Scientist: The target is a MerR family transcriptional regulator from Pedobacter, possibly just one domain of it. The site is a largely helical, hydrophobic surface with adjoining loops.

Target sequence: MENENLVLIAKFCLHYGVEPSFISALHDFGLISRLEIYQEHYLSVDDIRDVERMARLHYDLGINLEGIDAIATLLKQIDVLQQELMVAKNGLISFAPPAAGDDHNQINP

Starting binder, a 91-residue minibinder: GEEEEKEELEEEIEEMEEEIREAKERLLEILAKILKKAASSKGDGNDKTPGHYNKTLLNLAKFFRDWLEDIEKKLEKIMKKAAKIKKKKKS

Backbone model:
Amino acid sequence: MENENLVLIAKFCLHYGVEPSFISALHDFGLISRLEIYQEHYLSVDDIRDVERMARLHYDLGINLEGIDAIATLLKQIDVLQQELMVAKNGLISFAPPAAGDDHNQINP
Amino acid sequence: GEEEEKEELEEEIEEMEEEIREAKERLLEILAKILKKAASSKGDGNDKTPGHYNKTLLNLAKFFRDWLEDIEKKLEKIMKKAAKIKKKKKS
């Protein structure tokens, strides 16, 4: 049913050796989003790398939530900026007509 | 002409995309090196407190945040130039 884009947090914690209380702390701090379906908690597959990095920072280096937040926020800001550049690039290129070559200042066929 | 201005903006955006991609890769690489070095140091008695790693990461984040502010200013300038090109095309 829900299996392709979601991972049970309990399964994630067992696999990566992460305490469930740490995941709860990340969520309460606002660092991760989670989905609740039938009283179970899930992570998006897209978020697994970010959560794994946060766990490594905490368990391997002893970084507290403030330090994790600084790095996670920075990485999110970089991702937002990349998306804004993609939109800007597409905006300039998307002046190209659907058929290409509709107007001189657009892409030629 | 106007097409040359658009091409210059597209090149500027592509350069910024590459700069941002390389900076992100660099940040992740630095984080990975810090994690690897901390693991290696545990056996040597070269033990650093968790507060030291926190300060190191906060300084790194500040460095990249300052760089991000510069990039955001460049993007704002690019968006203004793109808006001017749109106005000239419509007038």

Colleague: All structures and binding outcomes here are computed, not measured. The binder lays two helices along the site, and each variant is compared with the running best.

Scientist: What does Glu17→Gln do?

Colleague: Glu17, in the binder's first helix, touches target Leu85 and forms a salt bridge with target Lys89. The variant ranks better and becomes the running best. Gln17 keeps the Leu85 contact while binder Glu14 takes over the bridge, so the charge at 17 seems dispensable.

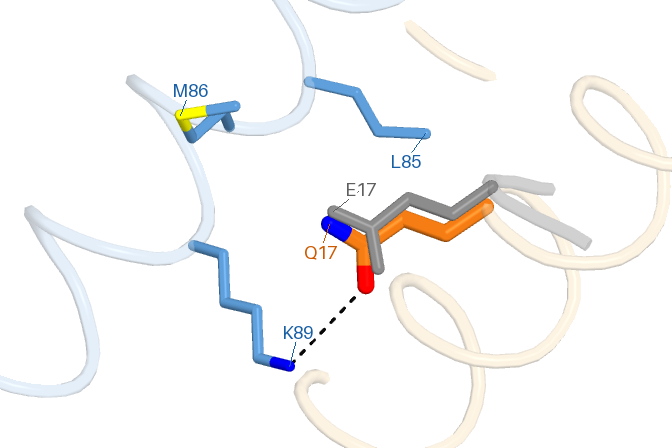
Glu17→Gln near target Leu85, Met86 and Lys89, with the old side chain gray, the new orange and target residues blue. In every panel, a dashed line is a polar contact in that particular model; the text follows the consensus of the predictions, so the two can differ.

Scientist: And Ile13→Met/Leu57→Asn?

Colleague: Ile13 rests against target Leu85, Ala88 and Lys89, and binder Leu57, in the second helix, against target Ile63 and Ile71. This ranks far worse, with no reliable pose. Burying polar asparagine against isoleucines may be costly, though methionine could contribute.

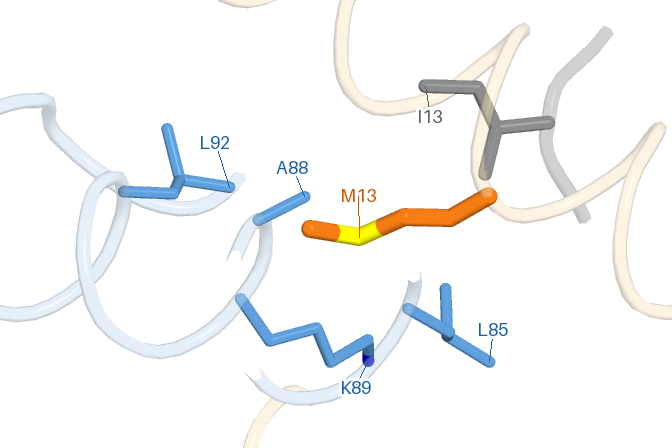
Ile13→Met near target Leu85, Ala88, Lys89 and Leu92.

Scientist: What about Leu75→Tyr?

Colleague: Binder Leu75, in the second helix, touches target Glu84 and Leu85. The ranking hardly moves, so leucine stays. Tyrosine keeps Leu85; elsewhere, binder Trp67 gains target Ile78 and binder Leu68 loses target Leu81. The shifts may offset each other.

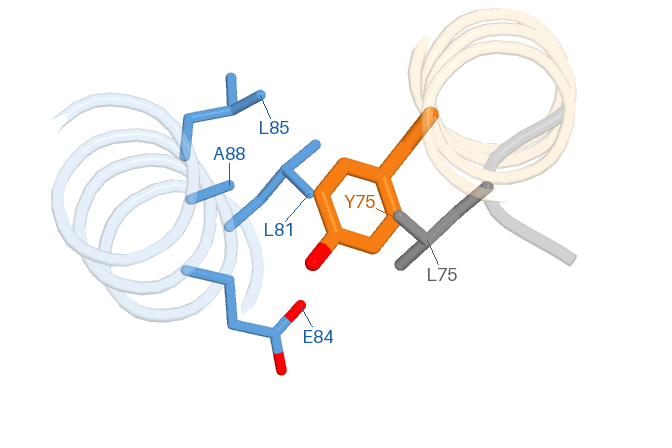
Leu75→Tyr near target Leu81, Glu84, Leu85 and Ala88.

Scientist: Glu10→Asp/Phe64→Met?

Colleague: Glu10 lies against target Leu92, and Phe64 against target Leu74. The pair ranks worse, and its placement is uncertain. A shorter side chain or the lost ring could leave those leucines less covered.

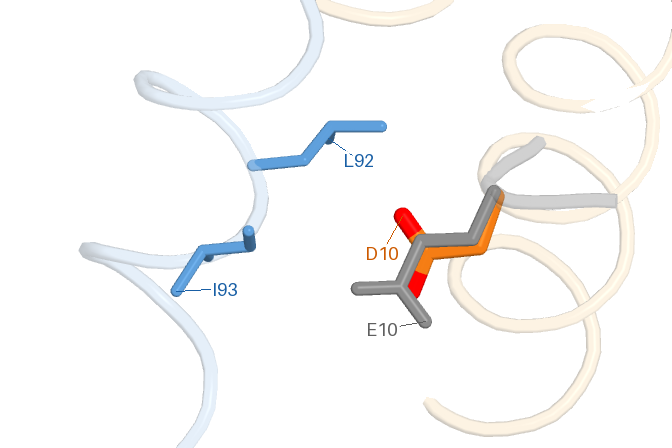
Glu10→Asp near target Leu92 and Ile93, with the variant laid onto the earlier design's pose.

Scientist: How does Leu35→Ile/Lys86→Ala fare?

Colleague: Leu35 meets target Arg56, Leu57 and Leu61; Lys86, at the interface's opposite end, meets target Phe95. It ranks about the same and is set aside. Ile35 keeps those partners and adds target Asp60, while Ala86 only grazes Phe95. Both changes look tolerable, unless their effects cancel.

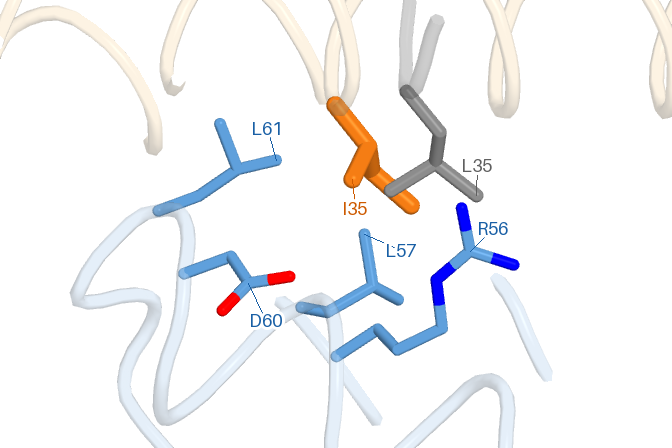
Leu35→Ile near target Arg56, Leu57, Asp60 and Leu61.

Scientist: Leu9→Ile/Leu28→Gly?

Colleague: These first-helix leucines contact target Leu92 and Leu75, respectively. The design ranks far worse, and no dependable pose emerges. Glycine removes a hydrophobic side chain and can loosen a helix, making it the likelier cause, though neither swap is isolated.

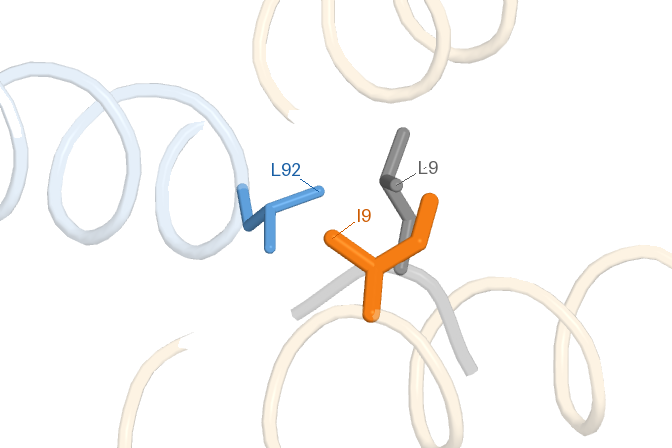
Leu9→Ile near target Leu92.

Scientist: What happens with Lys24→Pro/Phe64→Met?

Colleague: Lys24 lies along target Ile78 and pairs with target Asp79; Phe64 covers target Leu74. This ranks worse, without a trustworthy pose. Proline cannot form that salt bridge and disrupts helices, but Met64, present in both of these poorer Phe64 variants, is also suspect.

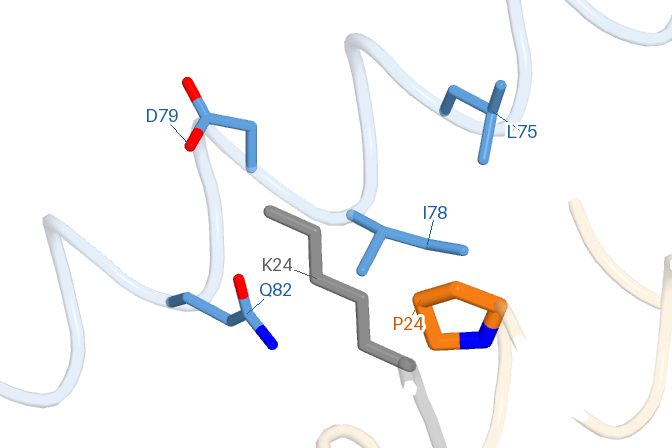
Lys24→Pro near target Leu75, Ile78, Asp79 and Gln82.

Scientist: And Leu75→Tyr/Lys89→Val?

Colleague: Binder Leu75 touches target Glu84 and Leu85, while the binder's own Lys89, near its C-terminus, brushes target Phe95. Together the swaps rank better, and both carry forward. Tyr75 spans target Leu81, Glu84 and Leu85, and Val89 still just brushes Phe95. Tyrosine alone makes no clear difference, so the gain seems to need the swap at 89, perhaps because it removes a charge beside a hydrophobic ring.

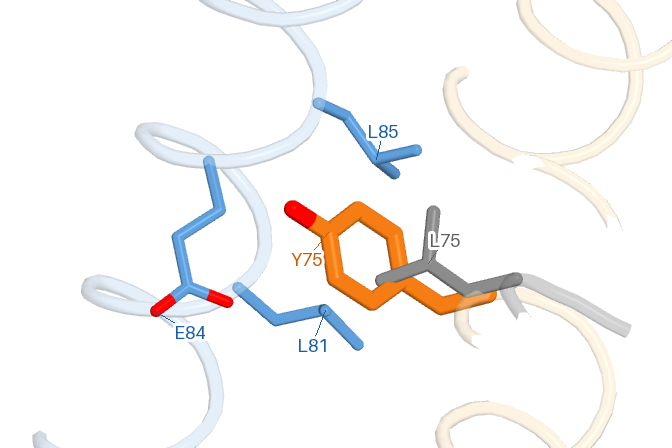
Leu75→Tyr near target Leu81, Glu84 and Leu85.

Scientist: Glu3→Gln/Ala38→Gly?

Colleague: Glu3 has no lasting target contact, and Ala38 only skims target Asp60 and Leu61. This one ranks better and is the new running best. Gln3 lightly touches target Pro97, and Gly38 skims Leu61. Binder Pro50 regains target Gly62, and binder Leu57 reaches target Leu57. The binder may settle differently, but the contacts don't clearly explain the gain.

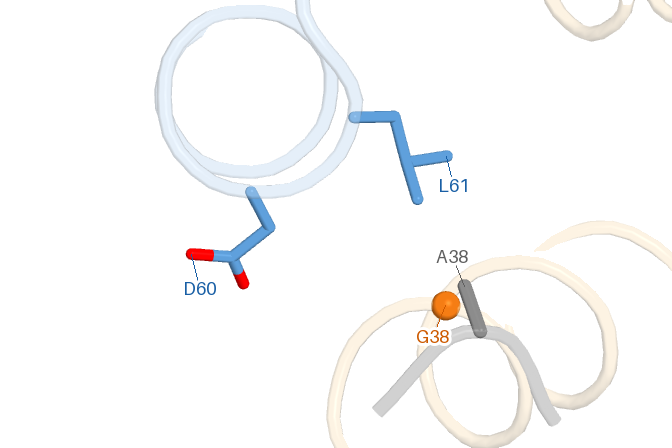
Ala38→Gly near target Asp60 and Leu61.

Scientist: What about Lys6→Phe/Leu68→Ile?

Colleague: Lys6 contacts target Leu92, and Leu68 target Gln77. The result ranks worse. Phe6 reaches target Leu92, Phe95 and Ala96, and Ile68 shifts to target Ile78, but binder Glu10 loses Leu92 and Tyr75 loses target Leu81. The new contacts may come at the expense of existing packing.

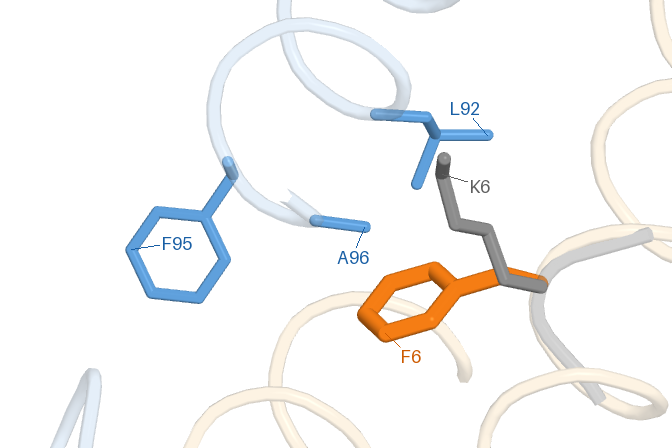
Lys6→Phe near target Leu92, Phe95 and Ala96, with the old binder laid onto the new pose.

Scientist: Ile13→Gln/Tyr75→His?

Colleague: Ile13 now sits against target Lys89, and Tyr75 against target Leu81, Glu84 and Leu85. This pair ranks far worse. Gln13 keeps Lys89, but His75 loses Glu84 and binder Glu10 loses target Leu92. Both swaps add polarity along a hydrophobic strip, a plausible cost.

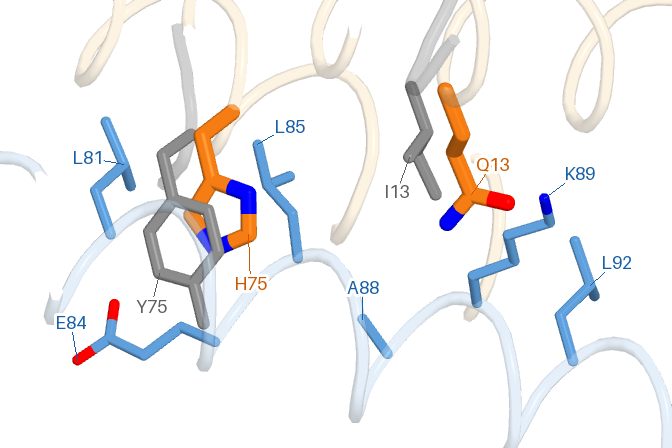
Tyr75→His and Ile13→Gln near target Leu81, Glu84, Leu85, Ala88, Lys89 and Leu92.

Scientist: How about Glu10→Val/Arg65→Val?

Colleague: Glu10 contacts target Leu92, and Arg65 makes only glancing contact with target Leu74. The variant ranks worse. Val10 keeps Leu92 and adds target Lys89, while Val65 stays marginal, so the contacts don't explain the drop. Valine's poor fit in helices might.

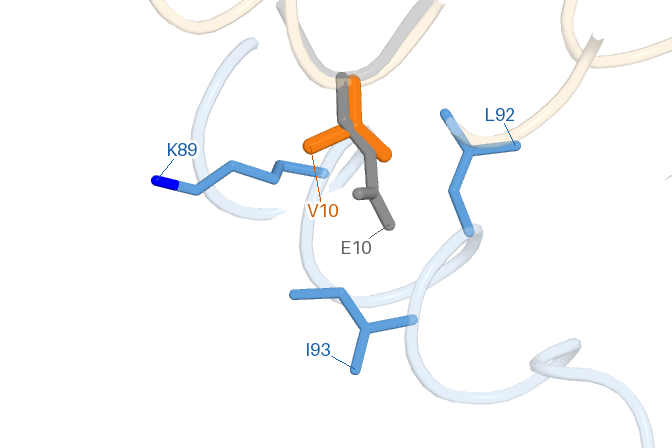
Glu10→Val near target Lys89, Leu92 and Ile93.

Scientist: Leu35→Phe/Tyr75→Glu?

Colleague: Leu35 nestles among target Arg56, Leu57 and Leu61, and Tyr75 covers target Leu81, Glu84 and Leu85. It ranks far worse, leaving the pose unresolved. Phenylalanine may crowd a spot that accepts isoleucine, and glutamate would put negative charge beside Glu84 and two leucines. Either could be responsible.

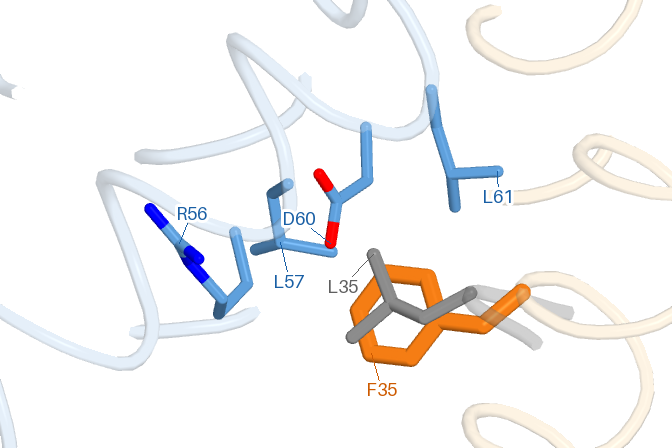
Leu35→Phe near target Arg56, Leu57, Asp60 and Leu61.

Scientist: And Asn54→Lys/Val89→Leu?

Colleague: Asn54, early in the second helix, touches target Ile63 and hydrogen-bonds to the backbone of target Asn64, both in a loop. Val89 now rests on target Phe95. The combination ranks better and becomes the running best. Lys54 lies against Asn64 and forms a salt bridge with target Glu66, Leu89 stays on Phe95, and binder Leu68 gains target Ile78. The charge pair is a plausible reason, but it isn't tested alone.

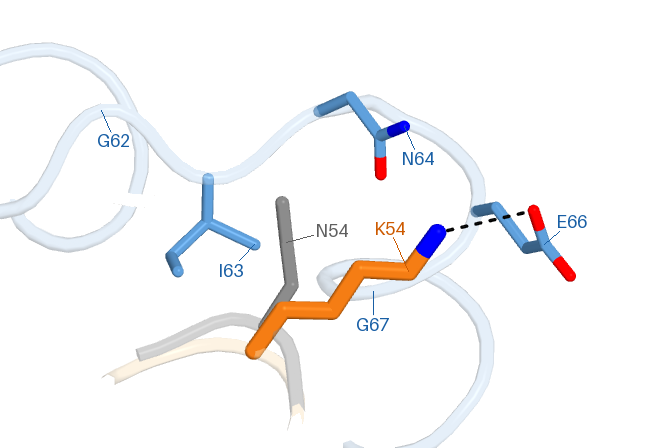
Asn54→Lys near target Gly62, Ile63, Asn64, Glu66 and Gly67.

Scientist: What does Glu10→Leu/Ile85→Phe do?

Colleague: Glu10 touches target Leu92, and binder Ile85 scarcely reaches target Phe95. The ranking is essentially unchanged, and neither swap is kept. Leu10 adds target Ile93, while Phe85 meets Leu92 and Phe95. Extra hydrophobic contact at this end apparently offers little.

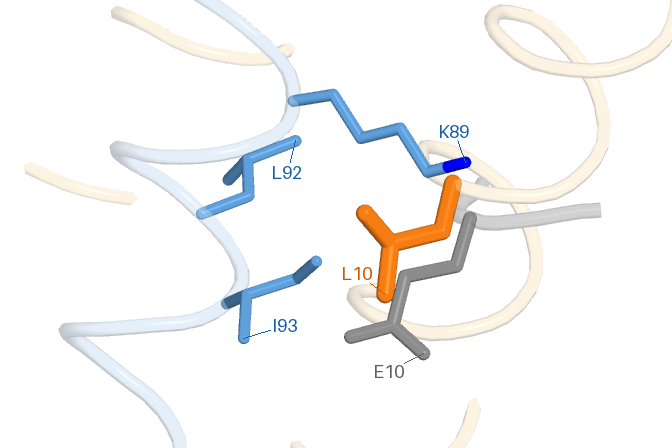
Glu10→Leu near target Lys89, Leu92 and Ile93.

Scientist: Leu9→Val/Leu89→Ser?

Colleague: Leu9 contacts target Leu92, and Leu89 target Phe95. This ranks about level, so the running best stands. Both smaller residues keep their partners, suggesting that neither position needs bulk and that 89 needn't be hydrophobic.

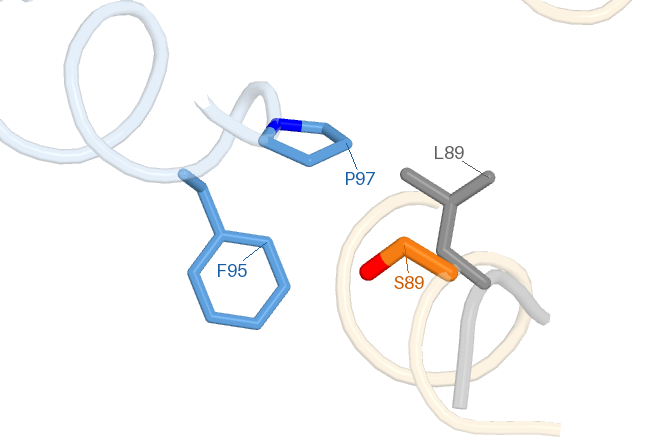
Leu89→Ser near target Phe95 and Pro97.

Scientist: Which design comes out on top?

Colleague: The one carrying Glu3→Gln/Glu17→Gln/Ala38→Gly/Asn54→Lys/Leu75→Tyr/Lys89→Leu. It ranks far better than the start, with a confidently predicted interface.

Its sequence: GEQEEKEELEEEIEEMQEEIREAKERLLEILAKILKKGASSKGDGNDKTPGHYKKTLLNLAKFFRDWLEDIEKKYEKIMKKAAKIKKKLKS

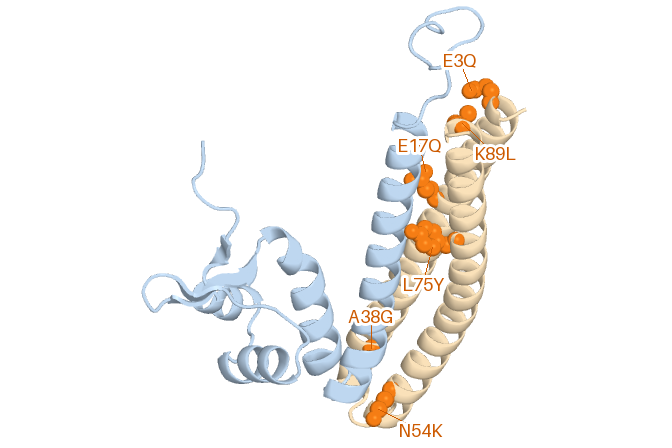
The whole final complex, with the target pale blue, the binder pale orange and side chains that differ from the start as orange spheres.

Scientist: So what does this target want from a binder?

Colleague: The predictions favor a continuous hydrophobic face across two intact helices. Binder Leu35 and Leu57 cover the patch around target Leu57, Leu61 and Ile63. Binder Leu27, Leu28, Leu31 and Phe64 cover target Ile71, Leu74 and Leu75, and binder Ile20 and Tyr75 continue over target Leu81 and Leu85. Leucine or isoleucine suits binder position 35, isoleucine 13, and leucine or tyrosine 75.

Alongside that face, the favored design pairs binder Glu14, Lys24 and Lys54 with target Lys89, Asp79 and Glu66, respectively, and has uncharged residues at 17 and 89. Most evidence comes from paired swaps, so the cautions are tentative: avoid polar residues at binder positions 13, 57 and 75, a bulky ring at 35, methionine at 64, and proline or glycine midway along the first helix. Added bulk near target Leu92 and Phe95 brings no clear predicted benefit.